# Side-chain replacements in an antibody Fv against a DUF3572 protein

The binder covered a mostly helical surface of a DUF3572 domain-containing protein from Alphaproteobacteria, where charged side chains bordered a patch of leucines and alanines. All structures and binding effects described here were computed rather than measured.

Target: MRQSKPSAQAETIALNLLEYIASDGDRLAAFLGTTGFAAGDLRAAAGNPEFLAGVMDYAFGNEPLLVDYASSFRITPEELARAHHQLCGGTM

Starting Fv: VH: EVQLQQSGAELVKPGASVKLSCTASGFTENSNDTHWVKQRPEQGLEWIGRIIFILGIIKYDPKFQGKATITADTSSNTAYLQLSSLTSEDTAVYYCARDSSLKYWGQGTTLTVSS VL: DIVLTQSQKFMSTSVGDRVSVTCKASQNINNKLAWYQQKPGQSPKALIYSASTRISGVPDRFTGSGSGTDFTLTISNVQSEDLAEYFCQQSGPFPLTFGGGTKLEIK

Backbone model:
């Protein structure tokens, strides 16, 4: 059975990751450059679970960022993997 | 060259409110966050909160919830700190700082709360 | 809240000496510790972030070390302009917190 919505925990982890990316100019520039997303749309997009799933996908493809984020916020690899699965669970 | 220019010293009465400002200039690309820090001589440095301009997301130290309100005007690259219901405990120097590493600091604004 | 303890409030040294300022965190913060210098009458200036990464333009005589709960800022070949107060700051979980400071006097 397909999950209908991610948990509030998963969305919180992804939103905090977006904040971590956006709070630093170099991290933000790399994110925008890689994803092609427009800076002016980020505020509205932050409320969108599908966008947050994309942020998690970006981080899982960028191990140095993912590791640094996890250590900064004391998130275990298991919590990260669970959040990623819940946000990206099933078919898009 | 990055500069953070803070508003001038304030002398206010207990119970009043005050709004302090911090304007960034000289960036080739703006920092995406502004932090506020309180400094009192014997209590050291206390982080109040920060705003991420591009997201409009604010976080506070719980000790300052209800006391401090952080806002921003992205068009002028200015962050504001409003302090309400002022008491003598609010007498301090208030700094703004930018970058995730708090690399850039303003000159500080001295707030004196006195009857 | 993470408490940062700088056990030495005051330290005195001489030009050319080597001095170490310590900072202990109340819980594991991995490498998320920064060091600041505040000279009399001035704003804080960032020296080190991520425990050991020097900010551009900071002299290489300033080195940061440690991880977990125990951190050290070492100043080699102390100069007269190093007269300042030195603060640690944790940059991991909110709220961000600062150590109480260590005042370095140079004779």
């Amino acid at each position: 059975m397909r999950q209908s919505k991610p948990s509030a925990q998963a969305e919180t982890i992804a939103l905090n990751l977006l904040e971590y990316i956006a709070s630093d100019g170099d991290r933000l520039a790399a994110f925008l450059g890689t994803t092609g997303f427009a800076a002016g749309d980020l505020r509205a997009a932050a409320g969108n679970p599908e966008f947050l799933a994309g942020v998690m996908d970006y981080a899982f493809g960028n191990e140095p960022l993912l590791v640094d984020y996890a250590s900064s916020f004391r998130i275990t690899p298991e919590e990260l993997a669970r959040a990623h699965h819940q946000l990206c669970g099933g078919t898009m | 060259e990055v500069q953070l220019q803070q508003s001038g010293a304030e002398l206010v009465k207990p119970g009043a409110s005050v709004k302090l400002s911090c304007t960034a200039s000289g960036f080739t690309e703006n920092s995406n966050d502004t932090h506020w820090v309180k400094q009192r001589p014997e209590q050291g440095l206390e982080w109040i909160g920060r705003i991420i301009f591009i997201l409009g997301i604010i976080k506070y130290d719980p000790k300052f919830q209800g006391k401090a309100t952080i806002t921003a005007d992205t068009s002028s690259n200015t962050a504001y700190l409003q302090l309400s219901s002022l008491t003598s405990e609010d007498t301090a120097v208030y700094y703004c700082a930018r970058d995730s590493s708090l690399k850039y600091w303003g000159q500080g604004t001295t707030l004196t709360v006195s009857s | 809240d993470i408490v940062l303890t700088q056990s030495q409030k005051f330290m005195s040294t001489s030009v050319g000496d080597r001095v170490s300022v310590t900072c202990k965190a109340s819980q594991n913060i991995n490498n998320k510790l920064a060091w600041y210098q505040q000279k009399p009458g001035q704003s804080p200036k960032a020296l080190i972030y991520s425990a050991s990464t020097r900010i551009s333009g900071v002299p290489d005589r300033f080195t940061g070390s440690g991880s977990g709960t125990d951190f050290t800022l070492t100043i080699s070949n102390v100069q007269s302009e190093d007269l300042a107060e030195y603060f640690c700051q944790q940059s991991g979980p909110f709220p961000l917190t600062f150590g109480g400071g260590t005042k370095l006097e140079i004779k």

HC and LC denote the binder's heavy and light chains; residues without either label belong to the target. Numbering is sequential along each chain.

In the starting model, CDR-H2 placed HC Ile52, HC Ile54 and HC Leu55 over a patch including Leu18, Ala22, Ala39 and Leu42, while HC Arg50 and HC Lys59 formed salt bridges with Glu19. HC Ser100 in CDR-H3 hydrogen-bonded to Asp24, and LC Lys32 in CDR-L1 paired with Asp68. Each mutant was made from, and compared with, the running best.

## 1. HC Thr28 to Ser, HC Asp33 to Thr, HC Ser100 to Leu

These replacements appeared to leave predicted affinity lower. In CDR-H1, HC position 28 made no steady contact either way, and HC Thr33 packed against Ser23, which the aspartate had only grazed. HC Leu100, lacking a hydroxyl, lost the hydrogen bond to Asp24, a plausible cause of the decline.

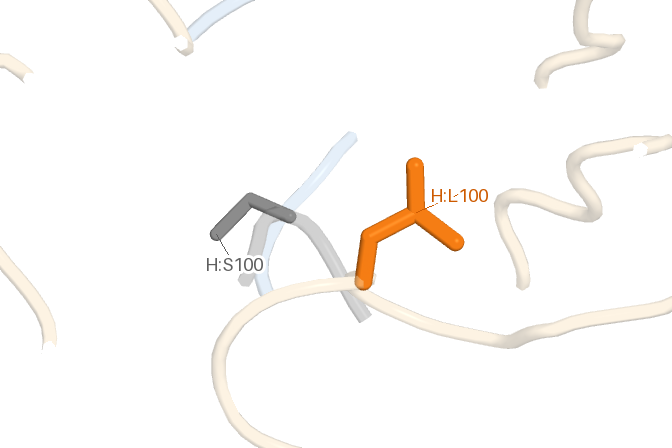
HC Ser100 to Leu, with the old binder laid onto the new pose; close-ups show old side chains in gray, new ones in orange and target residues in blue, though none was near enough here. In every panel, a dashed line is a polar contact in that particular model; some don't hold up in repeat predictions, and the text doesn't count them.

## 2. HC Ile54 to Trp, HC Gly56 to Lys, HC Lys59 to Leu

Predicted affinity for this mutant fell sharply, and no reliable binding mode emerged. HC Ile54 had rested on Ala39 and Leu42, where tryptophan may have been too bulky. HC Lys56 would bring positive charge near Arg43, and HC Leu59 could not keep the salt bridge to Glu19. Any of these could have contributed.

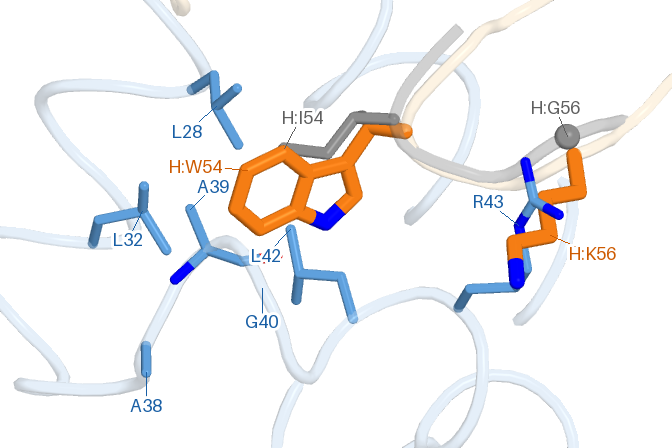
HC Ile54 to Trp and HC Gly56 to Lys, laid onto the earlier pose near Ala39, Leu42 and Arg43.

## 3. HC Asp33 to Lys, HC Ile52 to Val

This mutant was modelled as a severely compromised binder and could not be placed with confidence. HC Ile52 had covered Glu19, Ala22 and Ser23. Valine may have filled that space less well, or the long lysine may have fitted poorly beside Ser23.

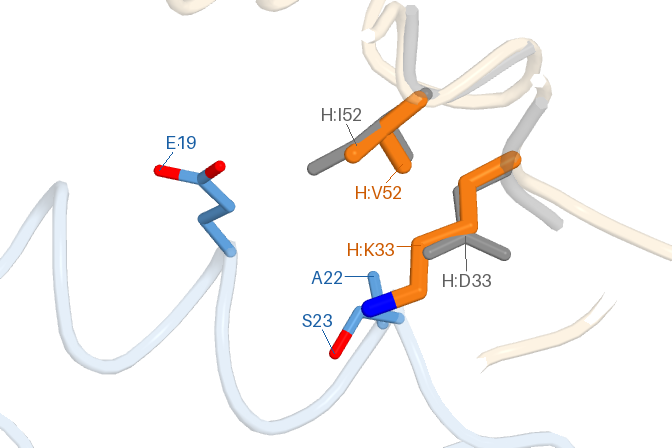
HC Ile52 to Val and HC Asp33 to Lys, with Glu19, Ala22 and Ser23.

## 4. HC Ile54 to Val, HC Ser100 to Leu

The pair seemed to lower computed affinity. HC Val54 retained the packing on Ala39 and Leu42, whereas HC Leu100 gave up the Asp24 hydrogen bond and merely brushed Ser23 and Arg27. That loss was the likelier cause, although neighbouring contacts also shifted.

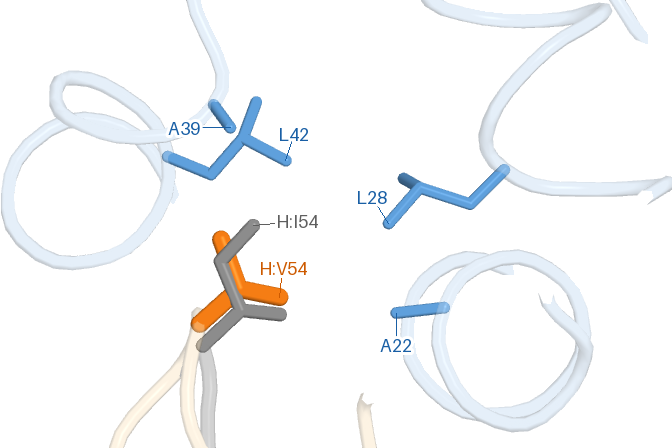
HC Ile54 to Val, with Ala22, Leu28, Ala39 and Leu42.

## 5. HC Leu55 to Ile, LC Pro93 to Lys

Relative to the running best, predicted affinity fell, and the pose became uncertain. HC Leu55 had nestled among Leu18, Glu19, Ala22 and Leu42, a site that β-branched isoleucine may suit less well. In CDR-L3, LC Pro93 had lightly touched Ser72 and Arg74, so lysine there might have met repulsion.

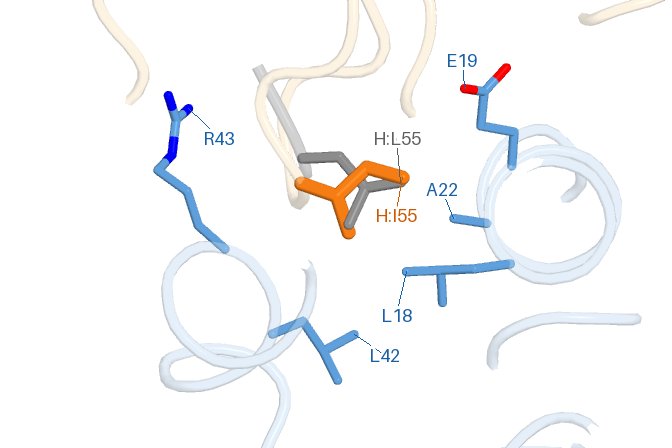
HC Leu55 to Ile, with Leu18, Glu19, Ala22 and Leu42.

## 6. HC Arg50 to His, HC Lys59 to Arg

In the predictions, this mutant behaved much like the running best. HC His50 exchanged a salt bridge with Glu19 for a hydrogen bond and packing, while HC Arg59 preserved the other bridge and added a hydrogen bond to Asn16. Glu19 thus kept two polar partners, which may have sufficed. Neither replacement was retained.

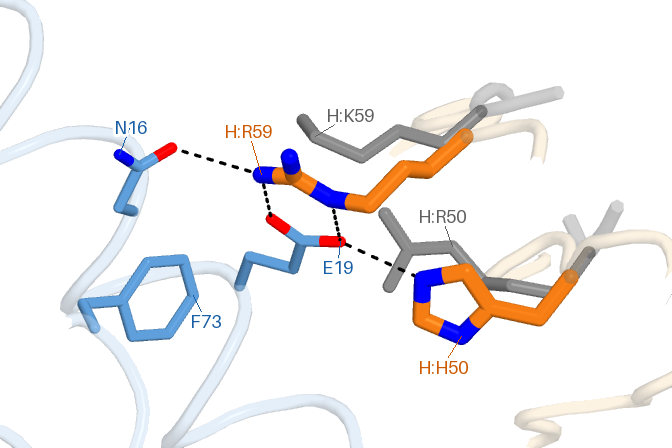
HC Arg50 to His and HC Lys59 to Arg, with Asn16, Glu19 and Phe73.

## 7. HC Ile54 to Thr, LC Asn28 to Arg, LC Lys32 to Arg

These replacements appeared to leave predicted affinity far lower, with no dependable pose. LC Lys32 had engaged Asp68 and Ser72, perhaps in a geometry that arginine could not reproduce. The LC Asn28 backbone had bonded to Arg74, which might repel a new arginine, and HC Thr54 would bring a hydroxyl to a nonpolar patch.

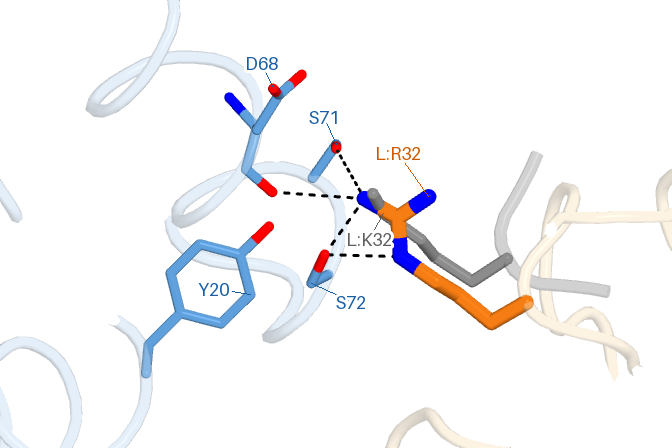
LC Lys32 to Arg, with Tyr20, Asp68, Ser71 and Ser72.

## 8. HC Ser100 to Pro, LC Phe94 to Gly

Computed affinity dropped steeply, and the complex was not confidently modelled. Proline removed the hydroxyl suited to Asp24, and glycine removed a ring that had grazed Phe73. Both residues also alter backbone flexibility and may have reshaped their CDR3 loops.

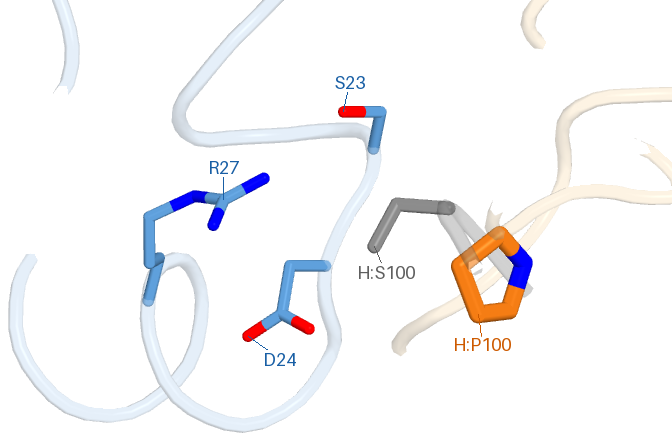
HC Ser100 to Pro, with Ser23, Asp24 and Arg27.

## 9. HC Ser31 to Asp, HC Gly56 to Asp

This mutant was predicted to be an improved binder and became the running best. HC Asp56 packed against Arg43, which glycine had scarcely reached, while HC Asp31 gained only a marginal contact with Gly25. Charge complementarity with Arg43 was a reasonable explanation, though neither replacement was tested alone. Elsewhere, HC Asn30 gained packing on Ala29, and HC Ile54 lost its packing on Ala39 and Leu42.

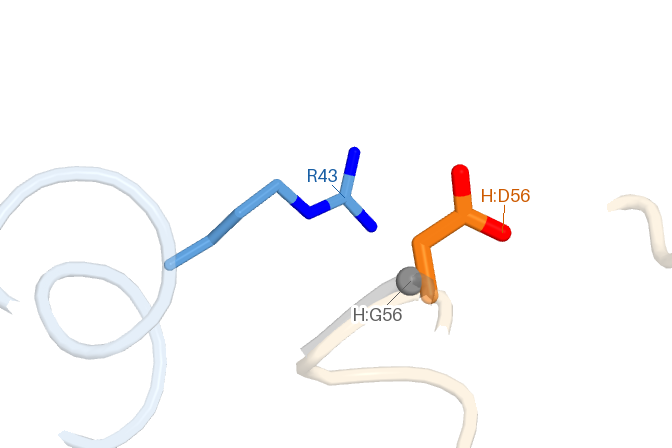
HC Gly56 to Asp, with Arg43.

## 10. HC Asp33 to Asn, HC Leu55 to Phe, LC Asn30 to His

The combination seemed to reduce modelled affinity greatly. HC Asn33 nevertheless bonded to the Ser23 backbone, and LC His30 lay more closely against Ser71. HC Phe55 kept the leucine's contacts and extended to Arg43, while HC Asp56 lost its packing there. The ring may have displaced a more useful interaction.

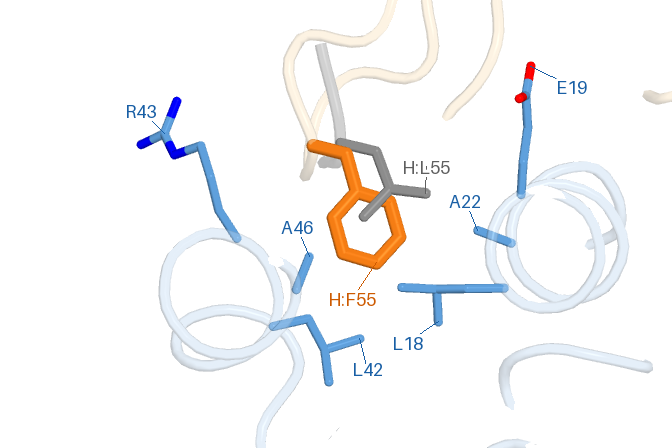
HC Leu55 to Phe, with Leu18, Ala22, Leu42 and Arg43.

## 11. HC Asn32 to Leu, HC Asp33 to Asn

For this mutant, predicted affinity declined. HC Asn32 had hydrogen-bonded to the Ala22 backbone, which a leucine side chain cannot do; it only skimmed Gly25. HC Asn33 again bonded to Ser23, apparently without offsetting that loss or the lost packing of HC Asn30 on Ala29.

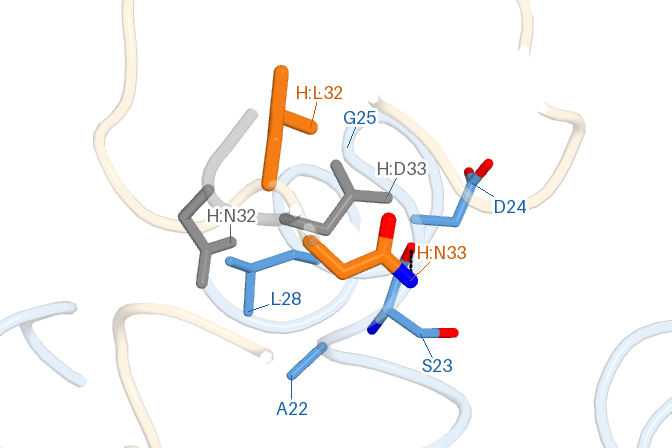
HC Asn32 to Leu and HC Asp33 to Asn, with Ala22, Ser23 and Gly25.

## 12. HC Asn30 to Leu, HC Ile54 to Val, HC Ile58 to Thr

The mutant was computed to bind about as well as the running best. HC Leu30 traded Gly25 for Leu28 while keeping Ala29. HC Val54 shifted from Leu28 to Ala39 and Leu42 and formed a backbone hydrogen bond with Arg43, and HC position 58 stayed out of contact. Nonpolar packing seemed mostly redistributed, and the replacements were not kept.

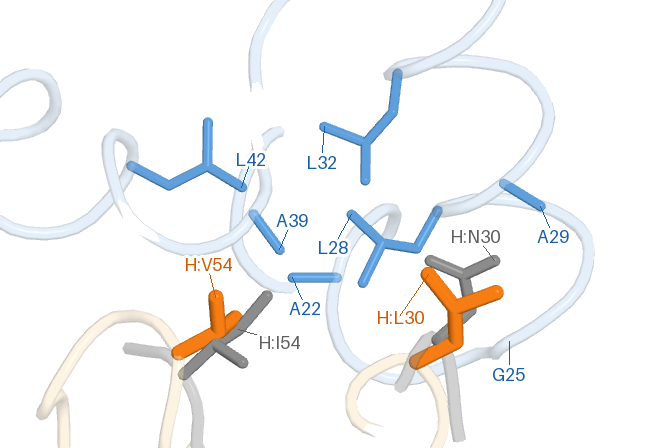
HC Asn30 to Leu and HC Ile54 to Val, with Leu28, Ala29, Ala39 and Leu42.

## 13. HC Asp33 to Thr, LC Gly92 to Phe

These replacements appeared to raise predicted affinity, and both were carried forward. Where glycine had made no steady contact, LC Phe92 packed against the aromatic residues Tyr20 and Phe73. HC Thr33 turned a faint contact with Ser23 into packing and a hydrogen bond to its backbone. Either could have helped, although the threonine had also appeared in the weaker first mutant.

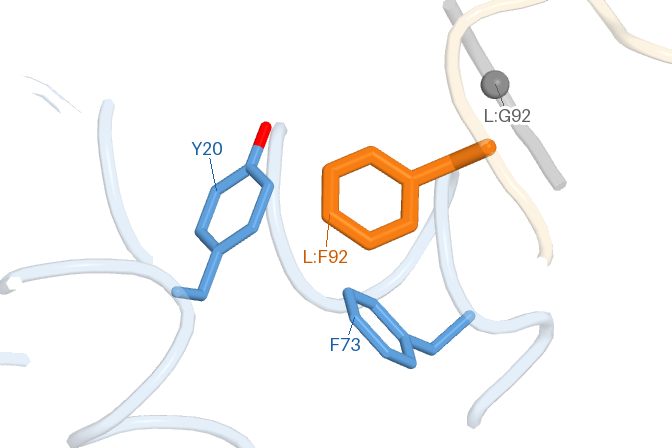
LC Gly92 to Phe, with Tyr20 and Phe73.

## 14. HC Ser100 to Leu, LC Ile55 to Phe

Against the new running best, computed affinity fell markedly. HC Leu100 kept the backbone bond to Ser23 and the packing on Asp24, but lost the hydrogen bond to Asp24. LC position 55, in CDR-L2, made no steady contact in either form, so the missing hydroxyl was again the likeliest cause.

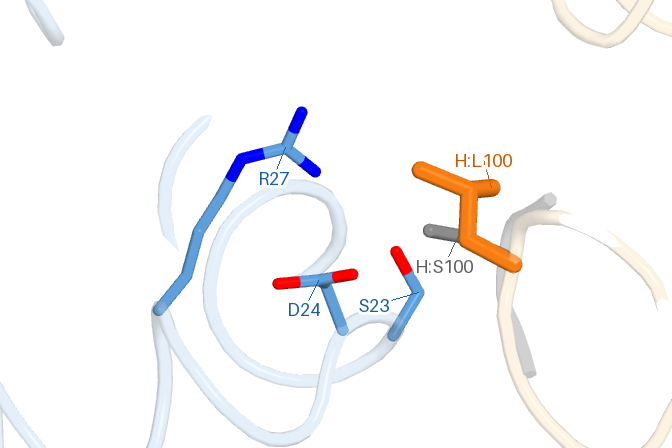
HC Ser100 to Leu, with Ser23, Asp24 and Arg27.

## 15. HC Ile54 to Val, HC Lys103 to Arg

This mutant was modelled as roughly equivalent to the running best and was not retained. HC Val54 loosened the isoleucine's packing on Leu28 and Ala39 to glancing contacts, suggesting that this packing contributed little. HC position 103 remained without a steady partner.

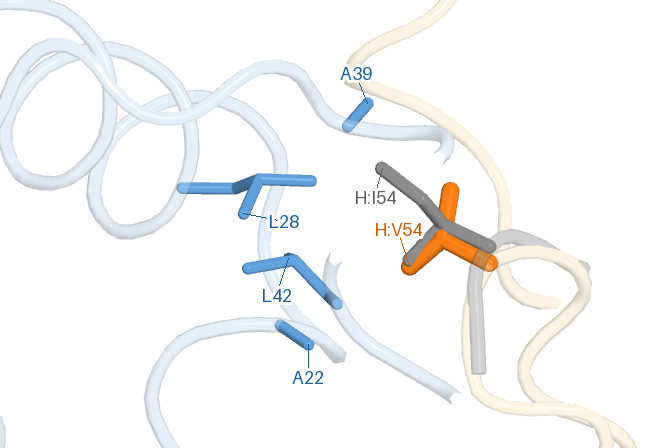
HC Ile54 to Val, with Ala22, Leu28, Ala39 and Leu42.

## 16. HC Asp31 to Phe, HC Ile54 to Arg, HC Ser100 to Ala

The three replacements seemed to leave expected affinity much lower, and no trustworthy pose resulted. HC Ala100 lacked the hydroxyl for Asp24, and HC Arg54 would put a charge on the nonpolar patch near Arg43. HC Asp31 had only grazed Gly25, so the contacts said little about the phenylalanine.

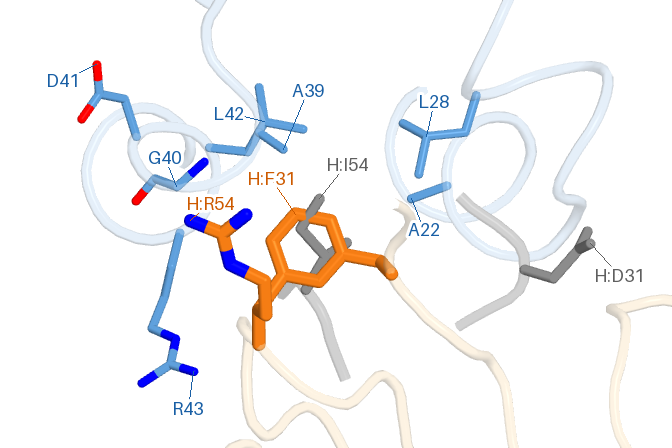
HC Asp31 to Phe and HC Ile54 to Arg, laid onto the earlier pose near Leu28, Ala39, Leu42 and Arg43.

## 17. HC Leu55 to Tyr, HC Ile57 to Glu, HC Ser100 to Asp

Predicted affinity fell far below that of the running best, and the binding mode was unresolved. Judging from the earlier contacts, HC Glu57 would face Glu19 and HC Asp100 would face Asp24, both probably repulsive pairings. HC Tyr55 may also have crowded the site between Leu18 and Leu42.

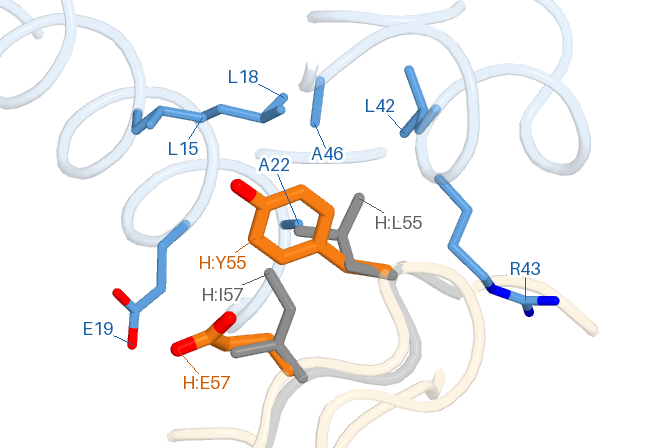
HC Leu55 to Tyr and HC Ile57 to Glu, with Leu18, Glu19, Ala22 and Leu42.

## 18. HC Asn30 to Thr, HC Ile54 to Val, HC Leu102 to Met

This mutant behaved as an improved binder in the predictions, and all three replacements were kept. HC Thr30 covered Gly25, Leu28 and Ala29 as asparagine had, HC Val54 made lighter contacts than isoleucine, and HC position 102 still had no steady contact. These contacts did not explain the gain. Indirect changes may have helped: HC Glu29 came to rest on Ala39, and HC Asp99 no longer lay close to the like-charged Asp24.

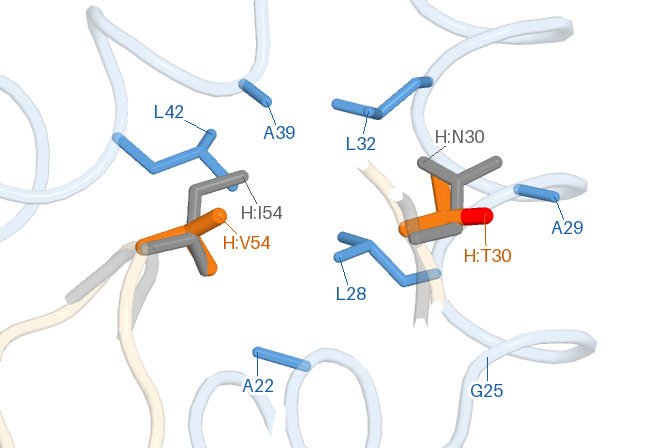
HC Asn30 to Thr and HC Ile54 to Val, with Gly25, Leu28, Ala29 and Ala39.

## The best design and what the predictions favored

Mutant 18 was the best overall, with a confidently modelled interface and predicted binding far better than at the start. It carried HC Thr30, HC Asp31, HC Thr33, HC Val54, HC Asp56, HC Met102 and LC Phe92.

Final Fv: VH: EVQLQQSGAELVKPGASVKLSCTASGFTETDNTTHWVKQRPEQGLEWIGRIIFVLDIIKYDPKFQGKATITADTSSNTAYLQLSSLTSEDTAVYYCARDSSMKYWGQGTTLTVSS VL: DIVLTQSQKFMSTSVGDRVSVTCKASQNINNKLAWYQQKPGQSPKALIYSASTRISGVPDRFTGSGSGTDFTLTISNVQSEDLAEYFCQQSFPFPLTFGGGTKLEIK

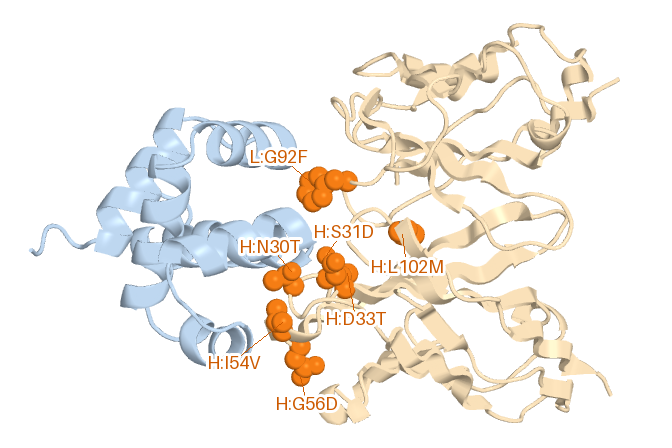
The final complex, with the target in pale blue, the binder in pale orange and side chains differing from the start as orange spheres.

The predictions favored an aliphatic centre, with HC Ile52 and HC Leu55 covering Ala22 and its neighbours and isoleucine or valine at HC position 54. Around it they favored complementary charges: HC Arg50 and HC Lys59 at Glu19 (histidine with arginine served similarly), LC Lys32 at Asp68, and HC Asp56, which finally formed a salt bridge with Arg43. Small polar side chains suited the stretch from Ala22 to Asp24, where HC Asn32, HC Thr33 and HC Ser100 supplied hydrogen bonds, and an aromatic ring at LC position 92 suited Phe73.

Every mutant lacking HC Ser100 was predicted to bind more weakly. The predictions also disfavored mutants with bulky or polar residues at HC position 54, substitutes for HC Leu55, or new charges facing like charges on the target. Because replacements were always made in combination, these preferences for individual positions remain inferences.